# A nanobody on the surface of Cas2

The surface we are looking at consists of a helix, part greasy and part charged, and the strands and loops beside it. It belongs to the CRISPR-associated endonuclease Cas2 from an unclassified Streptomyces, and our binder is a nanobody.

Here is the target: MDLLLTYDVDTTSAKGARRLRRVAKLCEGYGLRVQKSVFEIVTDEADLLRLLARIDDIIDAERDSIRIYRLPHNGLADVQTLGIAQVQSHRDDLVL

And here is the starting nanobody: QVQLQESGGGLEQAGDSLRLSCAASGLTSSNNGGGWFRQAPGKEREFVAYISWDGDDIYYTNSVKGRFTISRDNAKNTVYLQMNSLKPEDTAVYYCARILFPPIGGGWRVRFYWGQGTQVTVSS

Predicted starting complex, target first:
């Protein structure tokens, strides 16, 4: 399934800055970072459950928020952009 | 308010069987995946098994394949874990988890819920 995952971590403290780094690093194992706090993820339900369990162990539920948007099948292939942005397609395995 | 209640934990001997249950209350969405995690003393919580809403997608961690079976009864809003051929290394607190998926094209928050845990102890 195709997902857009976004997070907003409270970094007003050193502990918050550490939580942000840990969430970002965890999400890099599951998907493509397309913005500072935005990941495009192609996964199954079991892997998503595992990801969310690990995110839940990291975040502070009173200070941080996670949002996930479920896209139509292959919805990540149909993205429009504006500005000078480098967008790596999930189908373009460009390791440069 | 969603609440998950695990039951069926206990003390067993190696080779015995045990069945865990996870009943949900306050959960009104039908599109929820069910899972089990476990946490042994001094270790991180680890994934055990997952079952989709319709039961068509089932996944196990490698150490329990062939021994554990996950199932669900949607009429009772209950997820089960049948644990056969128990080993001492299966000793842990077992946590039920549920995940509610947004509909396709939806921008809703994914909701993720934990149970309180039930202790399983396996003696050699």
């Amino acid at each position: 399934m195709d997902l857009l995952l976004t997070y907003d971590v409270d970094t007003t403290s050193a502990k918050g800055a550490r939580r942000l780094r840990r969430v970002a690093k965890l999400c890099e194992g599951y998907g493509l970072r397309v913005q500072k706090s935005v990941f495009e993820i192609v996964t199954d339900e079991a892997d998503l459950l595992r990801l969310l369990a690990r995110i839940d162990d990291i975040i502070d539920a009173e200070r941080d928020s996670i949002r996930i948007y479920r896209l139509p099948h292959n919805g990540l292939a149909d993205v429009q952009t504006l500005g000078i942005a480098q967008v790596q397609s999930h189908r373009d395995d460009l390791v440069l | 308010q969603v609440q998950l209640q695990e039951s069926g934990g206990g003390l067993e001997q190696a080779g015995d069987s045990l069945r865990l249950s996870c009943a949900a209350s306050g959960l009104t969405s039908s599109n929820n995946g069910g899972g089990w995690f476990r946490q042994a003393p001094g270790k991180e919580r680890e994934f055990v098994a997952y079952i989709s809403w319709d039961g068509d997608d089932i996944y196990y961690t490698n150490s329990v394949k062939g021994r554990f079976t996950i199932s669900r009864d949607n009429a009772k809003n209950t997820v089960y874990l049948q644990m056969n051929s128990l080993k001492p290394e299966d000793t842990a607190v077992y946590y039920c988890a549920r995940i509610l998926f947004p509909p396709i094209g939806g921008g809703w928050r994914v909701r993720f819920y934990w149970g309180q845990g039930t202790q399983v102890t396996v003696s050699s």

Residues are numbered sequentially along each chain, not by an antibody scheme. Every structure and outcome is a computed prediction, and none has been confirmed by experiment. Each mutant is made from the best design so far and compared with it.

## CDR3 and the helix

Should the binder carry Phe101Gln/Gly105Arg, its predicted affinity falls. In the starting CDR3, Phe101 lies against the target's Met1, Glu45 and Leu48, while Gly105 makes a backbone hydrogen bond to the target's Arg70. The mutant has no reliable placement, so either the lost ring or the added positive charge could be responsible.

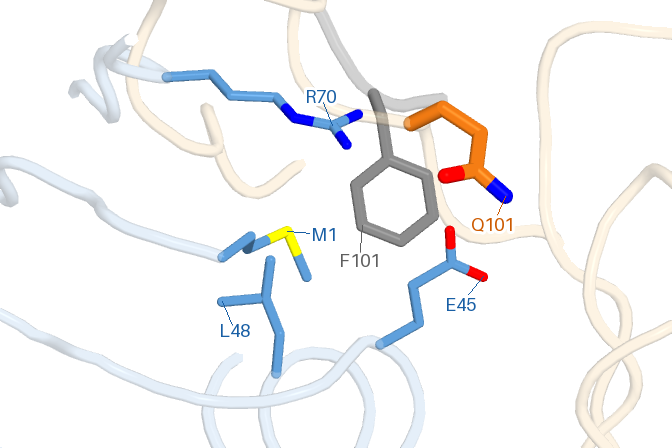
Phe101Gln, overlaid on the earlier pose, beside target Met1, Glu45, Leu48 and Arg70, with the old side chain gray, the new one orange and the target's residues blue. The close-ups each come from a single predicted structure, whose polar contacts are dashed; the description keeps to bonds found in a majority of the models.

Incorporating Ile99Arg sharply reduces predicted affinity. Ile99, also in CDR3, nestles among the target's Leu48, Leu49 and Leu52, and with arginine the model cannot settle on a complex. Three leucines presumably make poor company for a charge.

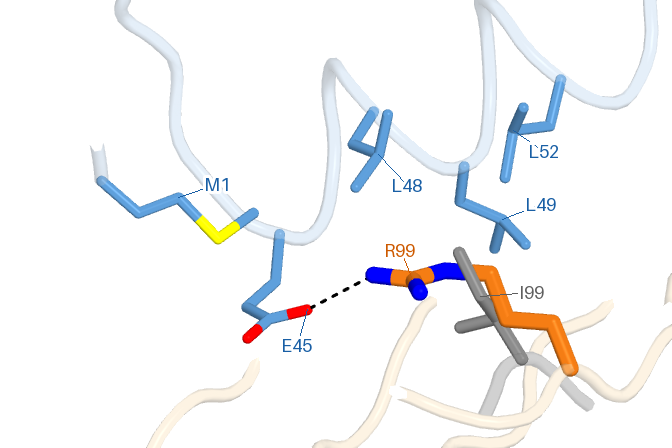
Ile99Arg with target Met1, Glu45, Leu48, Leu49 and Leu52.

## CDR2 and the start of the helix

Predicted binding under Trp53Tyr/Asp57Glu, both in CDR2, is improved. Position 53 has no lasting contact before or after, and the binder's residue 57 goes from none to sitting near the target's Glu45, a like charge. The contacts do not explain the gain, but we carry both mutations forward.

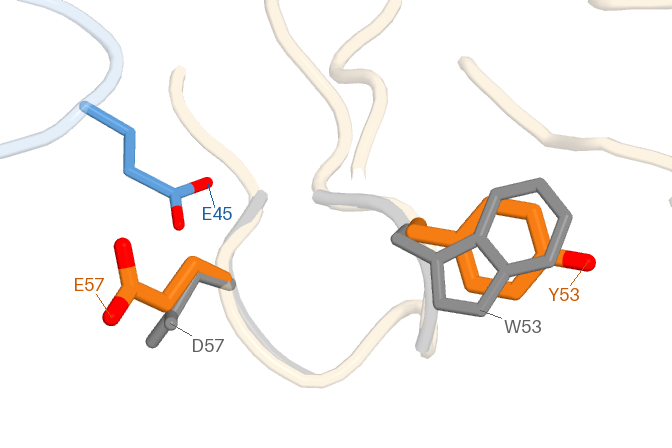
Asp57Glu and Trp53Tyr with target Glu45.

When Glu57Ser/Tyr59Ile is introduced, modelled binding is greatly weakened. Serine removes that like-charge pairing, and isoleucine touches the target's Glu45 as well as Ala46, where Tyr59 rested. But the pose shifts. Despite some new packing elsewhere, the binder's Tyr50 loses its hydrogen bond to Glu45 and its Phe37 leaves the target's Leu49, which may be the greater cost.

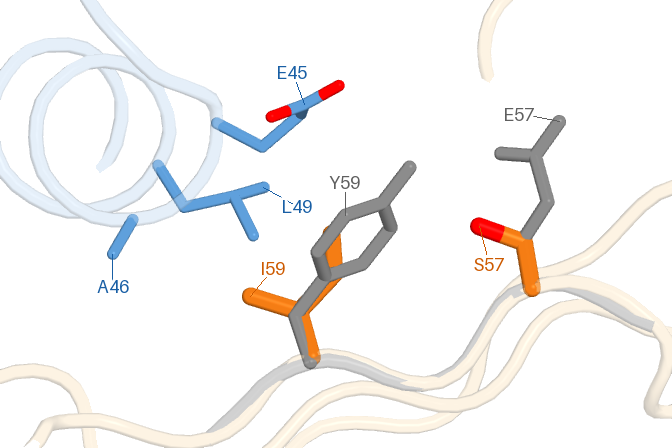
Tyr59Ile and Glu57Ser, with the old binder overlaid on the new pose, beside target Glu45, Ala46 and Leu49.

## Along the CDR3 loop

Next is Pro103Val/Phe112Pro, and its computed binding is far weaker. Pro103 only grazes the target's Arg70, whereas Phe112 covers the target's Ala53. No dependable pose emerges. Moving a proline could reshape the loop, though we cannot separate the two mutations.

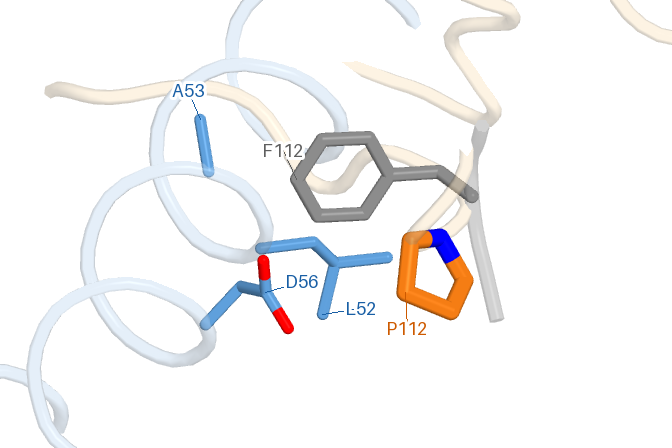
Phe112Pro, overlaid on the earlier pose, beside target Leu52, Ala53 and Asp56.

By the model's reckoning, Phe101Tyr/Val110Ile is a weaker binder. Tyrosine keeps the same three partners as Phe101. Val110 spans the target's Leu52 and Ile68, but isoleucine holds only Leu52, so even modest additions may disturb the fit.

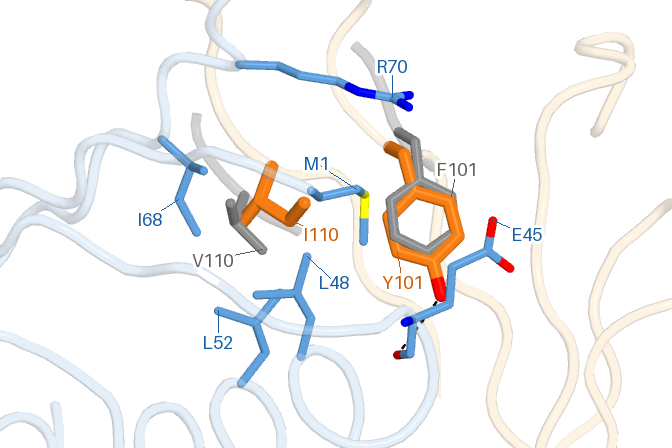
Phe101Tyr and Val110Ile with target Met1, Glu45, Leu48, Leu52, Ile68 and Arg70.

With Ile104Val, expected affinity falls. Both side chains lean on the target's Arg70 and Pro72. However, the binder's Gly106 and Trp108 lose their backbone hydrogen bonds to the target's Arg70 and Ile68, and Val110 leaves Leu52 while gaining a backbone bond to Ile68. One methyl group apparently affects how the whole loop lies.

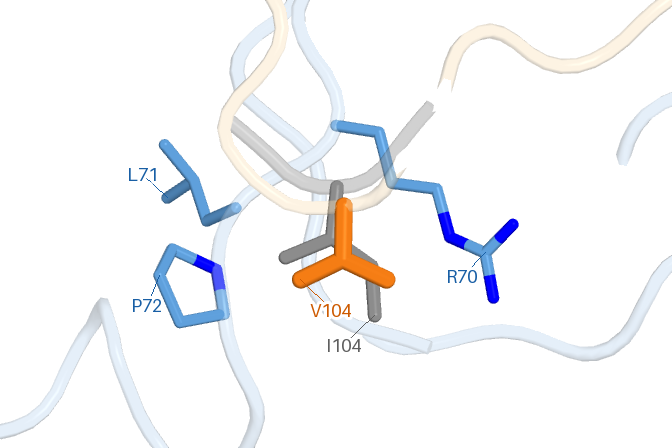
Ile104Val with target Arg70, Leu71 and Pro72.

## Around the target's Ala46 and Leu49

Incorporating Tyr50Asp/Ala97Val cuts predicted affinity severely. Tyr50, in CDR2, hydrogen-bonds to the target's Glu45 and covers Ala46 and Leu49, while Ala97, at the base of CDR3, just brushes Leu49. The mutant's placement is uncertain, but a short acid seems a poor substitute for a ring next to a glutamate.

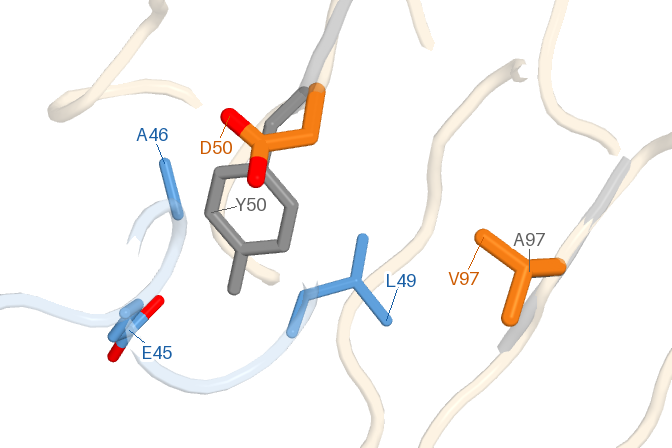
Tyr50Asp and Ala97Val, overlaid on the earlier pose, beside target Glu45, Ala46 and Leu49.

Modelled binding under Gly35Phe/Tyr59Val is badly impaired. Gly35, in CDR1, sits at the edge of the target's Leu49, and Tyr59 lies on Ala46. With no trustworthy pose, we can only suspect crowding at the first site or lost cover at the second.

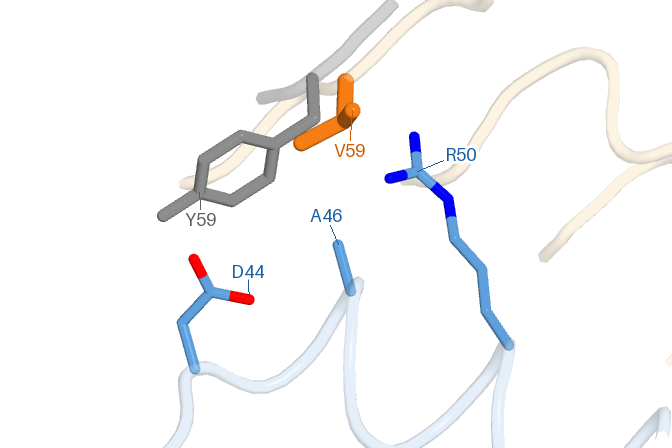
Tyr59Val with target Asp44, Ala46 and Arg50.

## Between the helix and the strand

When Phe101Asn is introduced, predicted binding is weakened. Asparagine keeps the target's Glu45 but lets go of Met1 and Leu48, and the binder's Trp108 loses its backbone bond to Ile68. This single mutation suggests that the site favors a large nonpolar side chain.

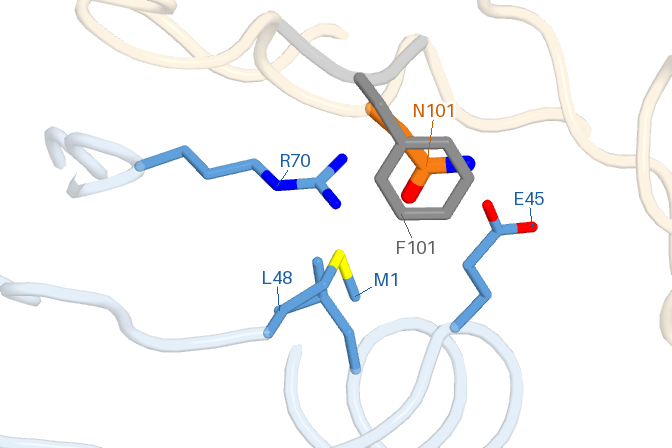
Phe101Asn with target Met1, Glu45, Leu48 and Arg70.

For Asn31Lys, in CDR1, computed binding is weaker. Asn31 skims the target's Arg70, and lysine makes no persistent contact. Repulsion is plausible, though so faint a contact explains little.

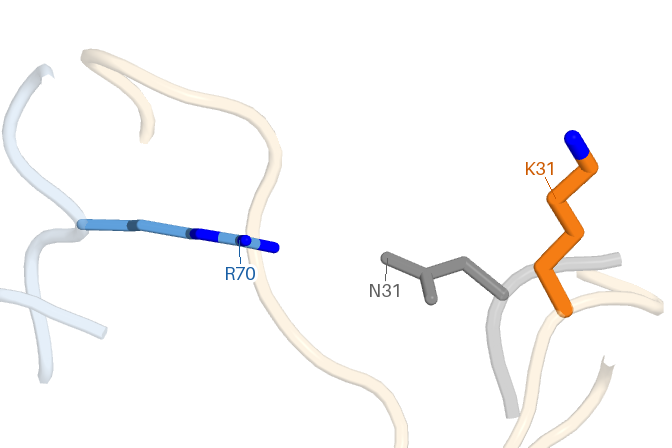
Asn31Lys with target Arg70.

As the model sees it, Tyr50Arg/Phe101Leu/Ile104Leu binds less well. The binder's new arginine forms a salt bridge with the target's Asp47 and bonds to the Ala46 backbone, but it gives up Glu45 and approaches the target's own Arg50. Leu101 misses the target's Leu48, and Leu104 keeps only a light touch around Arg70 and Pro72. New contacts from the binder's Pro102 and Val110 evidently do not compensate.

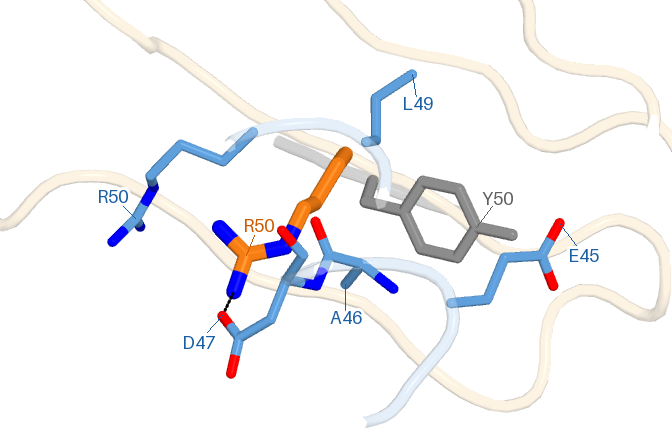
Tyr50Arg with target Glu45, Ala46, Asp47, Leu49 and Arg50.

## The aromatic cover on the helix

Should the binder carry Phe112Tyr, its predicted affinity plummets. Phe112 rests on the target's Ala53, and one added hydroxyl leaves the model without a credible complex. There may be no room for a polar tip here.

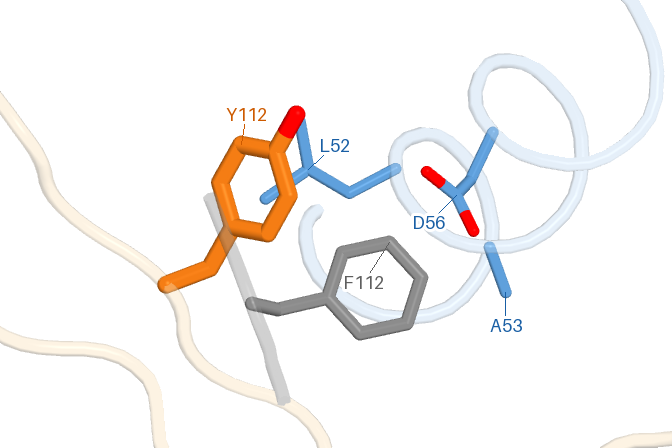
Phe112Tyr with target Leu52, Ala53 and Asp56.

Incorporating Tyr50Asp/Gly106Arg/Phe112Leu greatly reduces expected affinity. The binder's Asp50 pairs with the target's Arg50 but forfeits the bond to Glu45. Leu112 trades the target's Ala53 for Leu52 and Asp56, and the backbone bonds from positions 106 and 108 disappear. The binder's Arg45 also gains a salt bridge to the target's Asp57, so new ion pairs are clearly no guarantee.

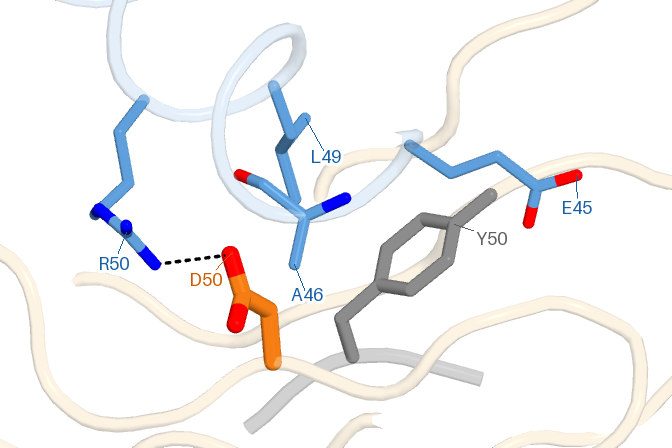
Tyr50Asp with target Glu45, Ala46, Leu49 and Arg50.

Predicted binding under Ile104Tyr/Phe112Met is impaired. Tyr104 adds the target's Leu71 to its partners, Met112 adds Leu49 and Leu52, and the binder's Arg45 gains salt bridges. Yet Gly106 and Trp108 again lose their backbone bonds, and Val110 leaves Leu52, which may outweigh the extra packing.

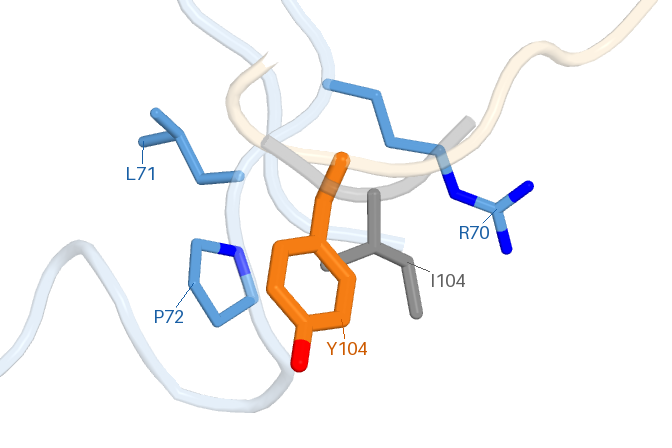
Ile104Tyr with target Arg70, Leu71 and Pro72.

When Tyr50Phe/Glu57Asp/Phe101Arg is introduced, computed binding is much weakened. This removes the hydroxyl that bonds to the target's Glu45, shortens the binder's nearby acid, and puts a charge where a ring met Met1 and Leu48. The pose is unresolved, and we cannot apportion the loss.

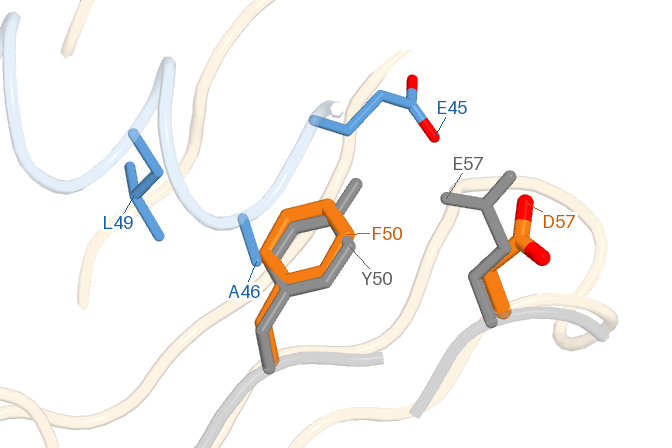
Tyr50Phe and Glu57Asp with target Glu45, Ala46 and Leu49.

Now take Tyr59Phe, whose modelled binding is weaker. The ring still sits on the target's Ala46, but the distant backbone bonds from Gly106 and Trp108 are lost. The local contacts do not tell us why the hydroxyl matters.

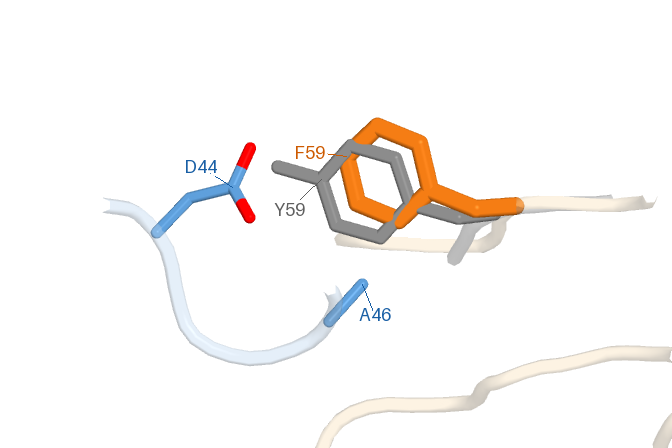
Tyr59Phe with target Asp44 and Ala46.

## CDR3 and the strand around Arg70

By the model's reckoning, Pro102Asn/Ile104Val/Trp108Glu is a stronger binder. Positions 102 and 104 drop out of steady contact, Gly105 and Gly106 release the target's Arg70, and Val110 leaves Leu52. Position 108 switches its backbone bond from the target's Ile68 to Arg70, and its glutamate both packs against that arginine and forms a salt bridge with it. The binder's Phe101 now reaches Arg70 too, and Arg109 meets the target's Tyr69.

The loop seems to have found a new register along the strand. Glu108 is a tempting explanation, but it is never tested alone, and Ile104Val by itself was unfavorable. We carry all three forward.

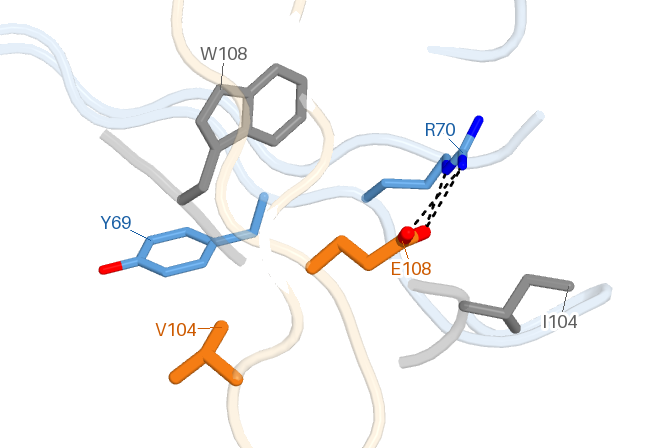
Trp108Glu and Ile104Val, with the old binder overlaid on the new pose, beside target Tyr69 and Arg70.

With Gly107Leu, predicted affinity rises. Glycine hardly reaches the target's Arg70 and Pro72, whereas leucine settles against Tyr69, Leu71 and Pro72. It probably covers a nonpolar patch that glycine left open, and we keep it.

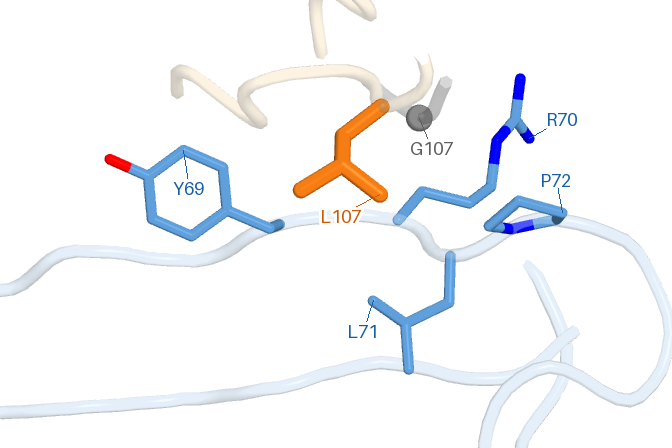
Gly107Leu with target Tyr69, Arg70, Leu71 and Pro72.

## The interface as a whole

The best design overall carries Trp53Tyr/Asp57Glu/Pro102Asn/Ile104Val/Gly107Leu/Trp108Glu. It is predicted to bind far better than the start, although confidence in its interface is only moderate.

Its sequence is: QVQLQESGGGLEQAGDSLRLSCAASGLTSSNNGGGWFRQAPGKEREFVAYISYDGDEIYYTNSVKGRFTISRDNAKNTVYLQMNSLKPEDTAVYYCARILFNPVGGLERVRFYWGQGTQVTVSS

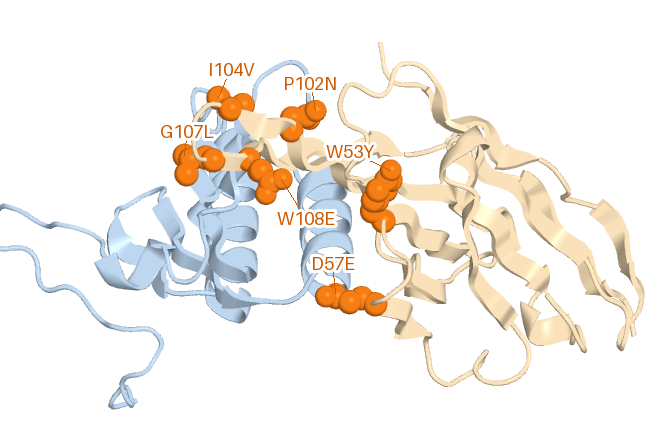
The whole final complex, with the target pale blue, the binder pale orange and the side chains that differ from the start as orange spheres.

So what does this target want? On the helix, the predictions favor nonpolar cover: the binder's Ile99 among the three leucines, Phe101 on Met1 and Leu48, and Phe112 over Leu49, Leu52 and Ala53. They favor tyrosine at binder positions 50 and 59 around Ala46, with Tyr50 bonding to Glu45. The framework's Phe37, Phe47 and Trp114 complete this cover, though they are never mutated.

Along the strand, the predictions favor backbone pairing from the binder's Glu108 and Val110, an acid facing the target's Arg70, and a hydrophobic side chain at binder position 107 against Tyr69, Leu71 and Pro72. They argue against a charge at position 99, a small polar residue at 101, a hydroxyl at 112, and trading Tyr50 for a salt bridge. Even a conservative mutation calls for care if it loosens the backbone pairing between CDR3 and the strand.